Side-chain swaps in a minibinder against a GTP-binding protein

The target was a GTP-binding protein from Gammaproteobacteria.

Target sequence: MNAALFKEYLPLLQKSEPTIKQPVKWKNALGELNANLDISIADPAKSSSSTNKDIKSLNFDVKLPLNVVTETAKQLNLSEGMDAEKAQKRADKQISGMMTLGQMFQLITIDNNTASLQLRYTPGKVVFNGQEMSEEEFMSRAGRFVH

Starting binder: MIFAFIFAYYGEVIYLKLITEDLKQRQGKDDYSIEFTEMEIESKNPKAEEILYILFKESMEAIKEIIRYIRRRRRRRRR

Here is the predicted structure of the unmutated complex.
């Protein structure tokens, strides 16, 4: 485990104020899933945020076409030995359940059979799925999900 | 805190890569693909970039092995 190394180098990493970017596209015959992470890390000694002193900015995007993820769940169920009819039914139930939970906790929006999540953070301001809120409000919402 | 979020994101990316490979190899699903470039890190200190790459690479290898273990156990248990 690299926890001791991480603790030792953390002050150096924060002082360097790194930016990390990672777009991802994942596809099958039915369409594509898109995700993006673009984050700038702050030196806590220079941060103006009252809550998250280690973040200068965070952009996070996910778009999940439900047919893409459901087909994938079906294929994974088939790989575990399930017959095609049961694999499809289980996949439908799995995705429906996850989408219901995501909507219940106000974490995703669903439009045109596509689940999406968009986060834009700067110190003092969060825009989540197009809705502006305080850092405290966002953390309360996120805390309910992260049991 | 923020680094935990970053590691979780990359853990999910590794998961997608592994299931893509599995689906292609075991199911013949050649229509699956993932487009994933190497982590783009930029900072004021090149040494910090190097350290961060090393830490993420080692952590991602550990995550990869955990995912492979879980998937092998699921296939054995079946129901």
């Amino acid at each position: 485990m690299n926890a001791a190394l991480f603790k030792e180098y953390l002050p150096l990493l924060q002082k360097s104020e790194p930016t990390i970017k990672q777009p991802v596209k994942w596809k099958n015959a039915l369409g594509e899933l898109n995700a993006n992470l673009d984050i700038s890390i702050a030196d806590p000694a220079k941060s103006s945020s009252s809550t998250n002193k280690d973040i200068k900015s965070l952009n996070f995007d996910v778009k999940l076409p439900l047919n893409v993820v459901t087909e994938t769940a079906k294929q994974l169920n088939l790989s575990e030995g399930m017959d095609a009819e049961k694999a499809q039914k289980r996949a439908d139930k799995q995705i429906s359940g996850m989408m219901t939970l995501g909507q219940m906790f106000q974490l995703i929006t669903i439009d045109n059979n596509t689940a999406s999540l968009q986060l834009r953070y700067t110190p003092g301001k969060v825009v989540f799925n197009g809705q502006e809120m305080s850092e405290e409000e966002f953390m309360s919402r996120a805390g309910r999900f992260v049991h | 805190m923020i680094f935990a979020f970053i590691f979780a994101y990359y853990g999910e990316v590794i998961y997608l890569k592994l299931i893509t490979e599995d689906l292609k190899q075991r199911q013949g699903k050649d229509d699956y693909s993932i487009e994933f470039t190497e982590m783009e890190i930029e900072s004021k200190n090149p040494k910090a970039e190097e350290i961060l790459y090393i830490l993420f690479k080692e952590s991602m290898e550990a995550i990869k092995e955990i995912i492979r273990y879980i998937r092998r156990r699921r296939r054995r248990r079946r129901r």

Every structure and outcome here is a computed view of the interface, with nothing measured at the bench.

Trial 1. M1L+I34V+E42D+E58D changed four positions of the starting design, the current lead. Ile34, in the binder's first strand, lay against the target's Val24 and Trp26, and Glu42, in the second, paired backbones with the target's Thr19. Met1 and Glu58 made no lasting contact. In summary, this was a large predicted setback, and it was dropped. The binder could no longer be placed reliably. Shortening Ile34 may have loosened the packing on Trp26, but no swap could be singled out.

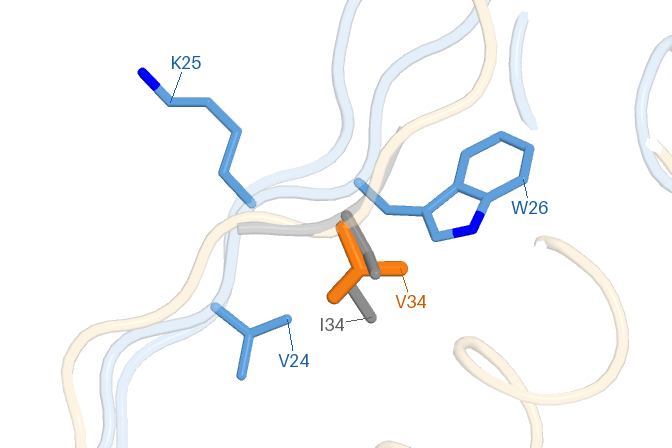
I34V beside the target's Val24, Lys25 and Trp26, with the old side chain gray, the new one orange and target residues blue. Throughout, dashed lines are the polar contacts of just the one model drawn; the text goes by what most predictions agree on, which may be fewer bonds.

Trial 2. L23S replaced a first-helix leucine that rested on the target's helical Gln75 and Leu76. Think of it as a severe downgrade to predicted binding; it was not kept. No convincing bound arrangement emerged. Serine is small, polar and a poor helix former, so it probably gave up both hydrophobic packing and support for the helix.

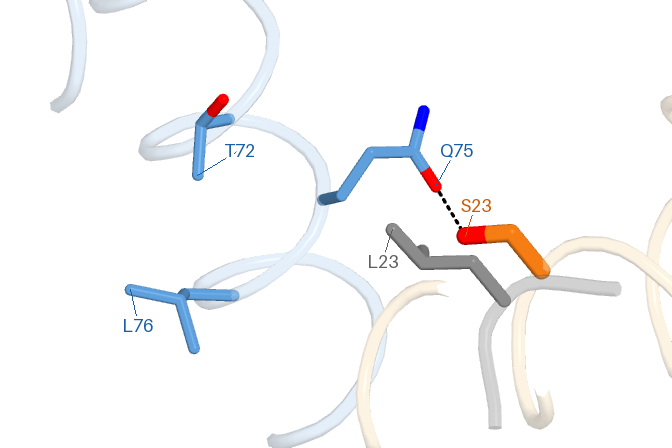
L23S with the target's Thr72, Gln75 and Leu76.

Trial 3. L16Y+L23T+S43N+S59L altered Leu16, which sat on the target's Trp26, and Leu23, on its Gln75 and Leu76. The binder's loop residue Ser43 met the target's Ser16 and Pro18, while Ser59 had no regular partner. The modelled interface was far worse than the current lead's, and the set was discarded. The binder's placement was again uncertain. Another small polar residue at 23 was a plausible culprit, though the other swaps may have contributed.

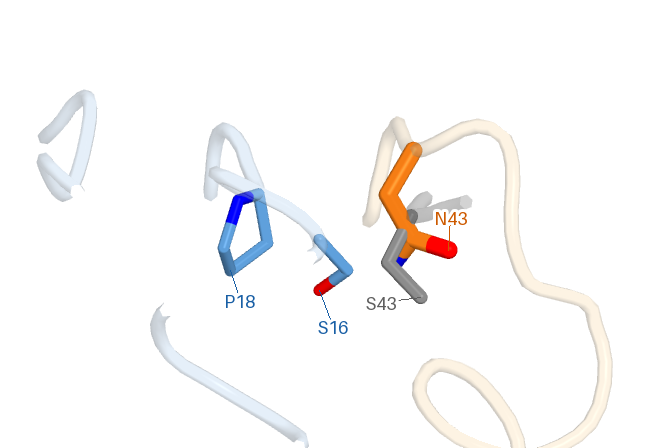
S43N next to the target's Ser16 and Pro18.

Trial 4. Y32D changed a loop tyrosine just ahead of the binder's first strand. It packed against the target's Trp26, Asn28 and Thr72, hydrogen bonding to Asn28 and to both the side chain and backbone of Thr72. The swap badly compromised predicted affinity and was rejected. No dependable model of the complex remained. Aspartate lacks tyrosine's ring and reach, and a charge beside Trp26 was probably costly to bury.

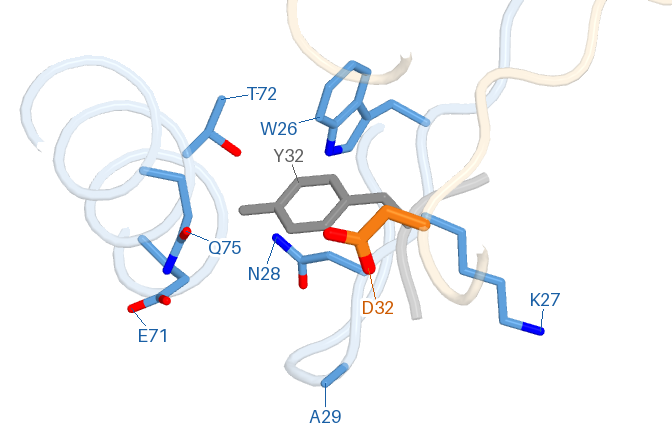
Y32D among target residues including Trp26, Asn28 and Thr72.

Trial 5. R78A trimmed an arginine in the binder's tail that only grazed the target's Glu80 and Gly81. I'd call it neutral for predicted binding, and the current lead stood. Ala78 settled against Glu80. Despite the acidic neighbor, the positive charge apparently contributed little.

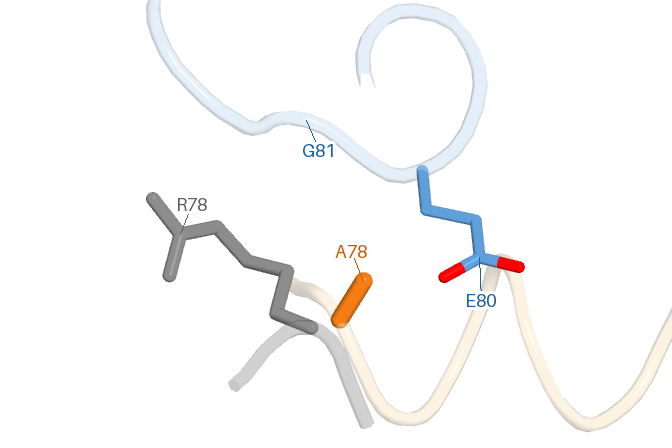
R78A near the target's Glu80 and Gly81.

Trial 6. Y9F+E38D+M39F+E58A involved Tyr9, in the binder's first helix, which hydrogen bonded to the backbone of the target's Gln22 and packed on its Gln22, Ala35, Leu37 and Phe60. In the loop between the strands, Glu38 brushed Gln22, and Met39 bonded to it through the backbone while touching the target's Ile20. Glu58 had no stable contact. This binder was predicted to bind worse and was set aside. Phe9 lost the hydrogen bond and Ala35, and Phe39 lost Ile20. The binder's Phe5 and Ile6 also left Leu37, and its Ile19 left the target's Trp26. The first helix seemed less well seated, though the cause was not isolated.

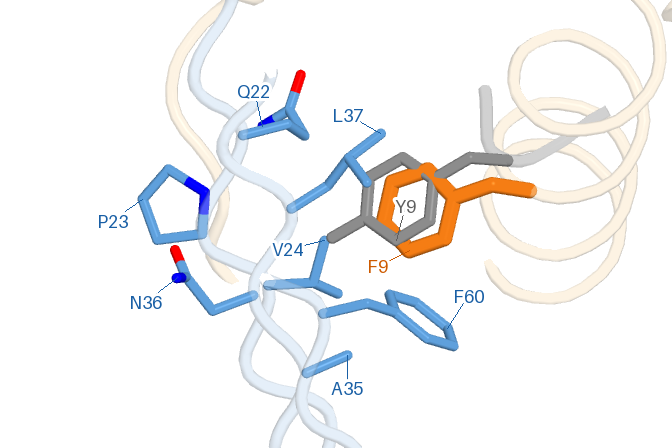
Y9F with target residues including Gln22, Ala35, Leu37 and Phe60.

Trial 7. E42Q removed the charge from the second-strand residue paired with the target's Thr19. The prediction came down to a neutral change, so the current lead stayed. Gln42 made the same backbone hydrogen bond, which suggested that the main chain did the work here.

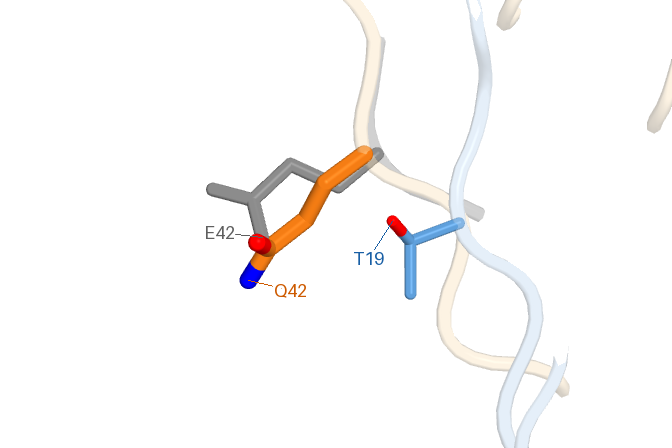
E42Q opposite the target's Thr19.

Trial 8. Y32S put a small side chain in place of the tyrosine that bridged the target's Trp26, Asn28 and Thr72. It is best thought of as a downgrade to modelled binding, and it was left behind. Ser32 still touched Trp26 and Asn28, but the hydrogen bonds and all contact with Thr72 were gone, and binder contacts around the target's Gln75 and Ser79 rearranged. Serine was probably too short to span the site, while being uncharged may explain why it did less harm than aspartate.

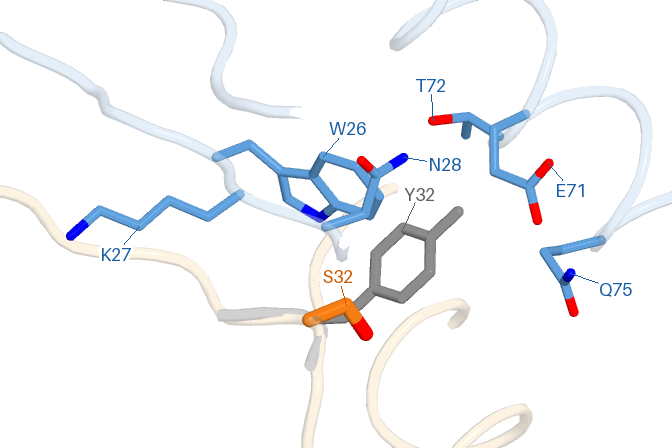
Y32S with the target's Trp26, Asn28, Thr72 and their neighbors.

Trial 9. N45D+A48P+L52H fell around the start of the binder's second helix. Leu52 packed on the target's Leu13 and Pro18. Asn45 and Ala48 skimmed its Leu12 and Ser16, with Ala48 also near Leu13. The computed interface was worse than the current lead's, which was retained. Asp45 remained marginal, and neither Pro48 nor His52 held a contact. The binder's Ile51 picked up Pro18, but its Tyr10 lost a hydrogen bond to the target's Gln22. Polar histidine probably suited this hydrophobic patch poorly, though the proline could also have shifted the helix.

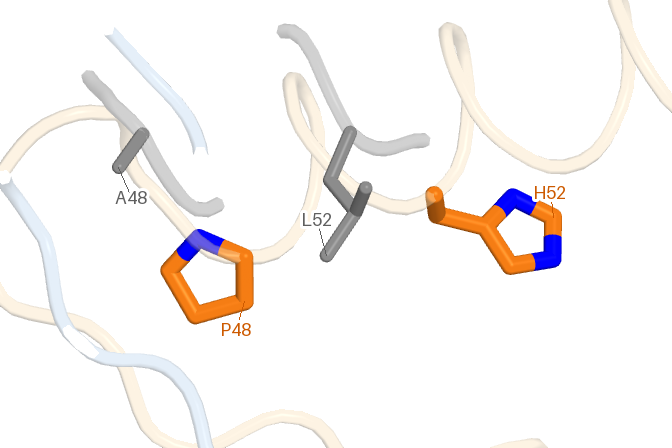
L52H and A48P, with the old binder laid onto the new pose and no target residue near enough to draw.

Trial 10. E40V replaced a second-strand glutamate whose backbone paired with the target's Lys21. The swap spared predicted affinity without raising it, and was not adopted. Val40 preserved the pairing. Valine suits a strand, and the negative charge seemed unnecessary even opposite a lysine.

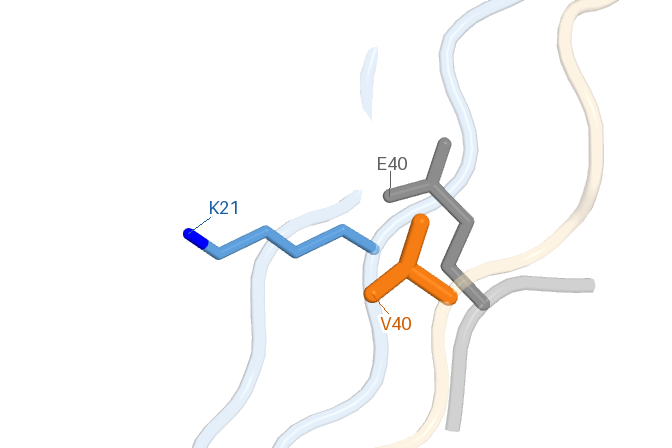
E40V across from the target's Lys21.

Trial 11. F36L changed the residue just after the binder's first strand, whose ring lay on the target's Gln22 and Val24. I'd call this a winner for predicted binding, and it became the current lead. Leu36 packed on Gln22, with no new partner to account for the gain. Perhaps a smaller, still hydrophobic side chain let the loop settle more comfortably.

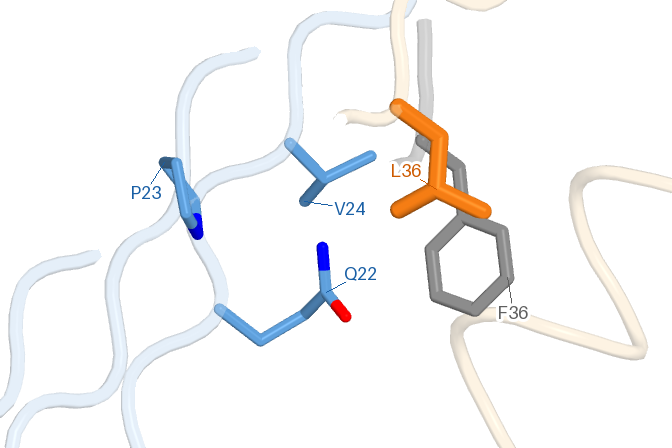
F36L beside the target's Gln22, Pro23 and Val24.

Trial 12. L23V+E40R+E58P was added to the F36L design. There the binder's Leu23 touched the target's Gln75, Glu40 paired with the target's Lys21, and Glu58 in the second helix had no steady partner. The result was expected to bind far worse and was abandoned. Val23 and Arg40 kept those contacts, but the binder's Gln27 and Lys29 lost their hold on Gln75, and Gln27 also left the target's Ser79. Proline in mid-helix and branched valine could both have strained the fold, and arginine brought a like charge opposite Lys21. Their effects could not be separated.

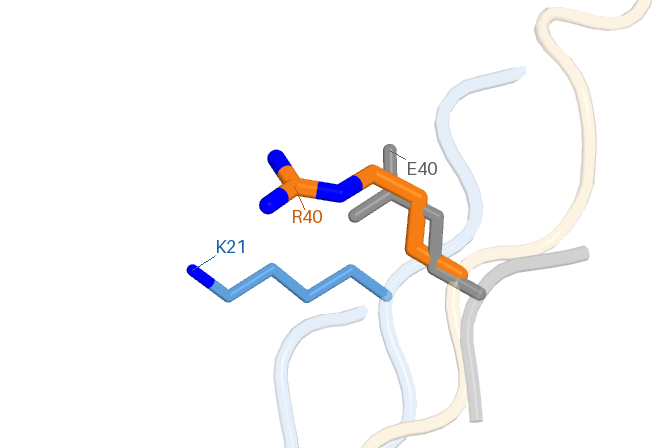
E40R facing the target's Lys21.

Trial 13. F3Y+Q27L+T37P+M39P changed both ends of the first helix and the loop between the strands. The binder's Phe3 packed on the target's Phe6, Leu10 and Ile41, while its Gln27 bonded to the backbone of the target's Gln75 and touched Ser79. Thr37 made a backbone hydrogen bond to the target's Gln22, and Met39 now only brushed Lys21 and Gln22. In sum, it was a predicted improvement, and all four swaps joined F36L in the current lead. Tyr3 kept Leu10 and hydrogen bonded to the target's Gln14, and Leu27 kept Ser79. Pro37 retained the backbone bond and added packing on the target's Pro23, while Pro39 stayed peripheral. The prolines may have stiffened the loop in a useful shape, but the credit belonged to the set.

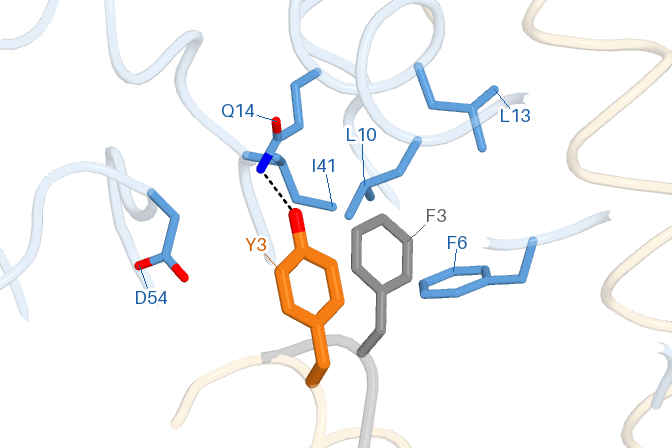
F3Y among target residues including Phe6, Leu10, Gln14 and Ile41.

Trial 14. Y9F+D31E+E42K revisited the binder's Tyr9, still bonded to the backbone of the target's Gln22 and packed on its Gln22, Leu37 and Phe60. The loop residue Asp31 touched the target's Ala29 and bonded to its backbone, and Glu42 paired with the target's Thr19. Think of this as an upgrade to predicted binding; all three swaps entered the current lead. Phe9 kept the packing without the hydrogen bond, the longer Glu31 traded its bond for packing on the target's Asn28 as well as Ala29, and Lys42 kept the pairing. The contacts did not clearly explain the gain. Since Y9F also appeared in the weaker trial 6 design, its effect probably was small or depended on the accompanying swaps.

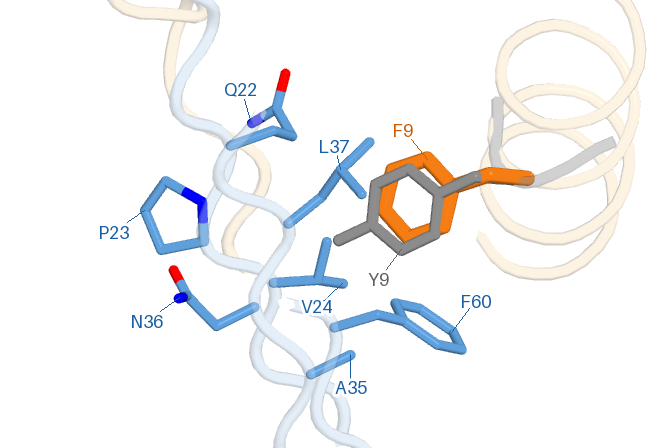
Y9F surrounded by target residues including Gln22, Val24, Leu37 and Phe60.

Trial 15. K29V replaced a loop lysine that lay along the target's Gln75 and hydrogen bonded to it. The predicted interface fell short of the current lead's, so the lysine stayed. Val29 still touched Gln75, but its side chain could not hydrogen bond, and the binder's Glu31 and Val13 slipped off the target's Asn28 and Val24, respectively. A long, flexible polar side chain probably suited this spot better.

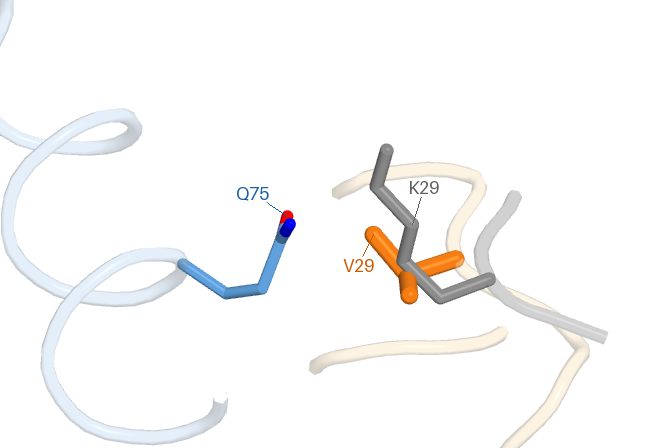
K29V against the target's Gln75.

Trial 16. A62E put a charge on a second-helix position with no consistent target contact. It left modelled affinity about where it was and was not carried forward. Glu62 just reached the target's Asn2, probably too lightly to matter. The bond from the binder's Tyr3 to the target's Gln14 disappeared at no evident cost, suggesting it was dispensable.

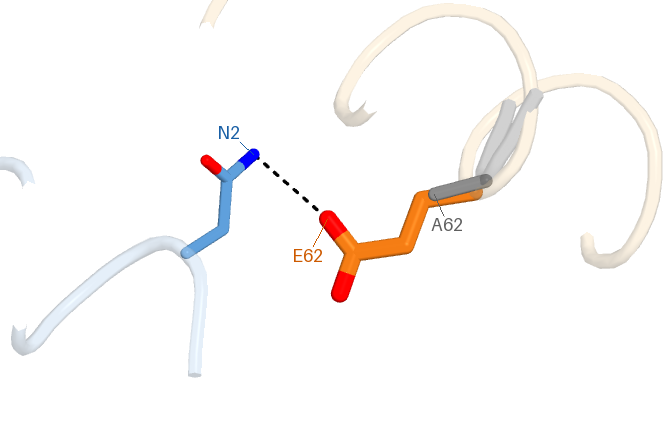
A62E near the target's Asn2.

Trial 17. F5L+I6K+L55F+R78K changed the binder's Phe5, which packed on the target's Leu37, Leu58 and Phe60, and its Ile6, on the target's Ile39. In the second helix, Leu55 touched the target's Met1 and Phe6, and in the tail Arg78 now formed a salt bridge with the target's Glu80. I'd call the combination a loser for predicted binding, and the current lead held. Phe55 and Lys78 kept their partners, but Leu5 no longer reached Phe60 and Lys6 made no lasting contact. The likeliest cause, though not isolated, was thinner packing and a new charge against the hydrophobic face of the target's strands.

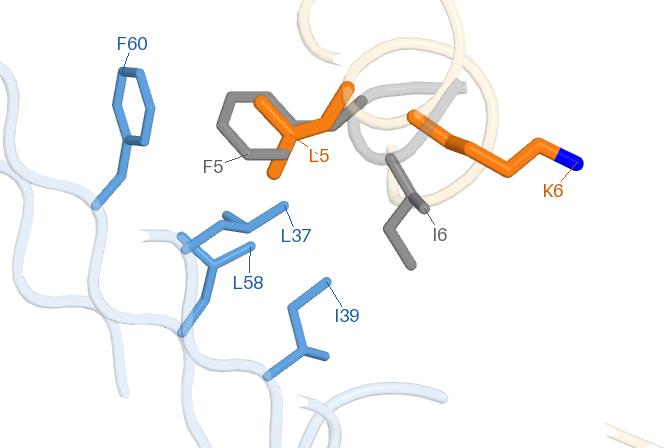
F5L and I6K with the target's Leu37, Ile39, Leu58 and Phe60.

The best design overall came from trial 14 and carried F3Y+Y9F+Q27L+D31E+F36L+T37P+M39P+E42K. It was predicted to bind far better than the start, with a confidently modelled interface.

Final binder: MIYAFIFAFYGEVIYLKLITEDLKQRLGKDEYSIELPEPEIKSKNPKAEEILYILFKESMEAIKEIIRYIRRRRRRRRR

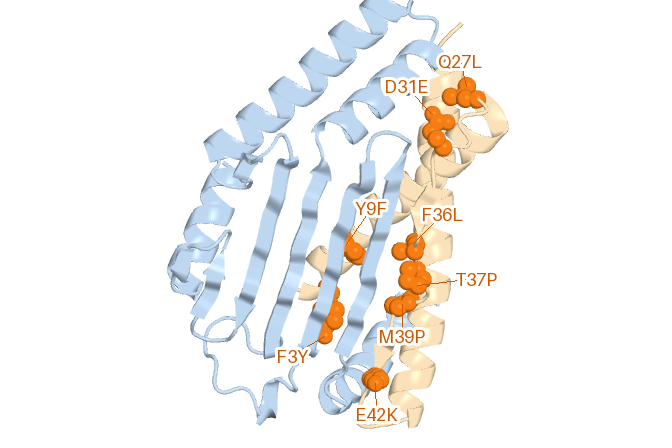
The whole final complex, with the target pale blue, the binder pale orange and the side chains that differ from the start as orange spheres.

For this target, the predictions favored a hydrophobic first helix, with binder Ile2, Phe5, Ile6 and an aromatic at 9 covering the target's Leu37, Ile39, Leu58 and Phe60, and Val13 and Leu16 on its Val24 and Trp26. In the second helix, Ile51, Leu52 and Leu55 covered the target's Phe6, Tyr9, Leu13 and Pro18. Single swaps gave the firmest preferences: tyrosine at binder position 32 to bridge the target's Trp26, Asn28 and Thr72, lysine over valine at 29 for its Gln75, leucine over phenylalanine at 36, and leucine at 23. Leu23 had no steady contact in the final model, so it may partly support the binder's own fold.

The predictions also kept binder positions 33, 35, 40 and 42 paired by backbone with the target's strands, with some freedom of side chain at 40 and 42, and accommodated prolines at 37 and 39 in the connecting loop. They argued against small polar residues at 23 or 32 and, less firmly because those swaps came in groups, against polar or charged residues at 6 and 52 or prolines in the second helix.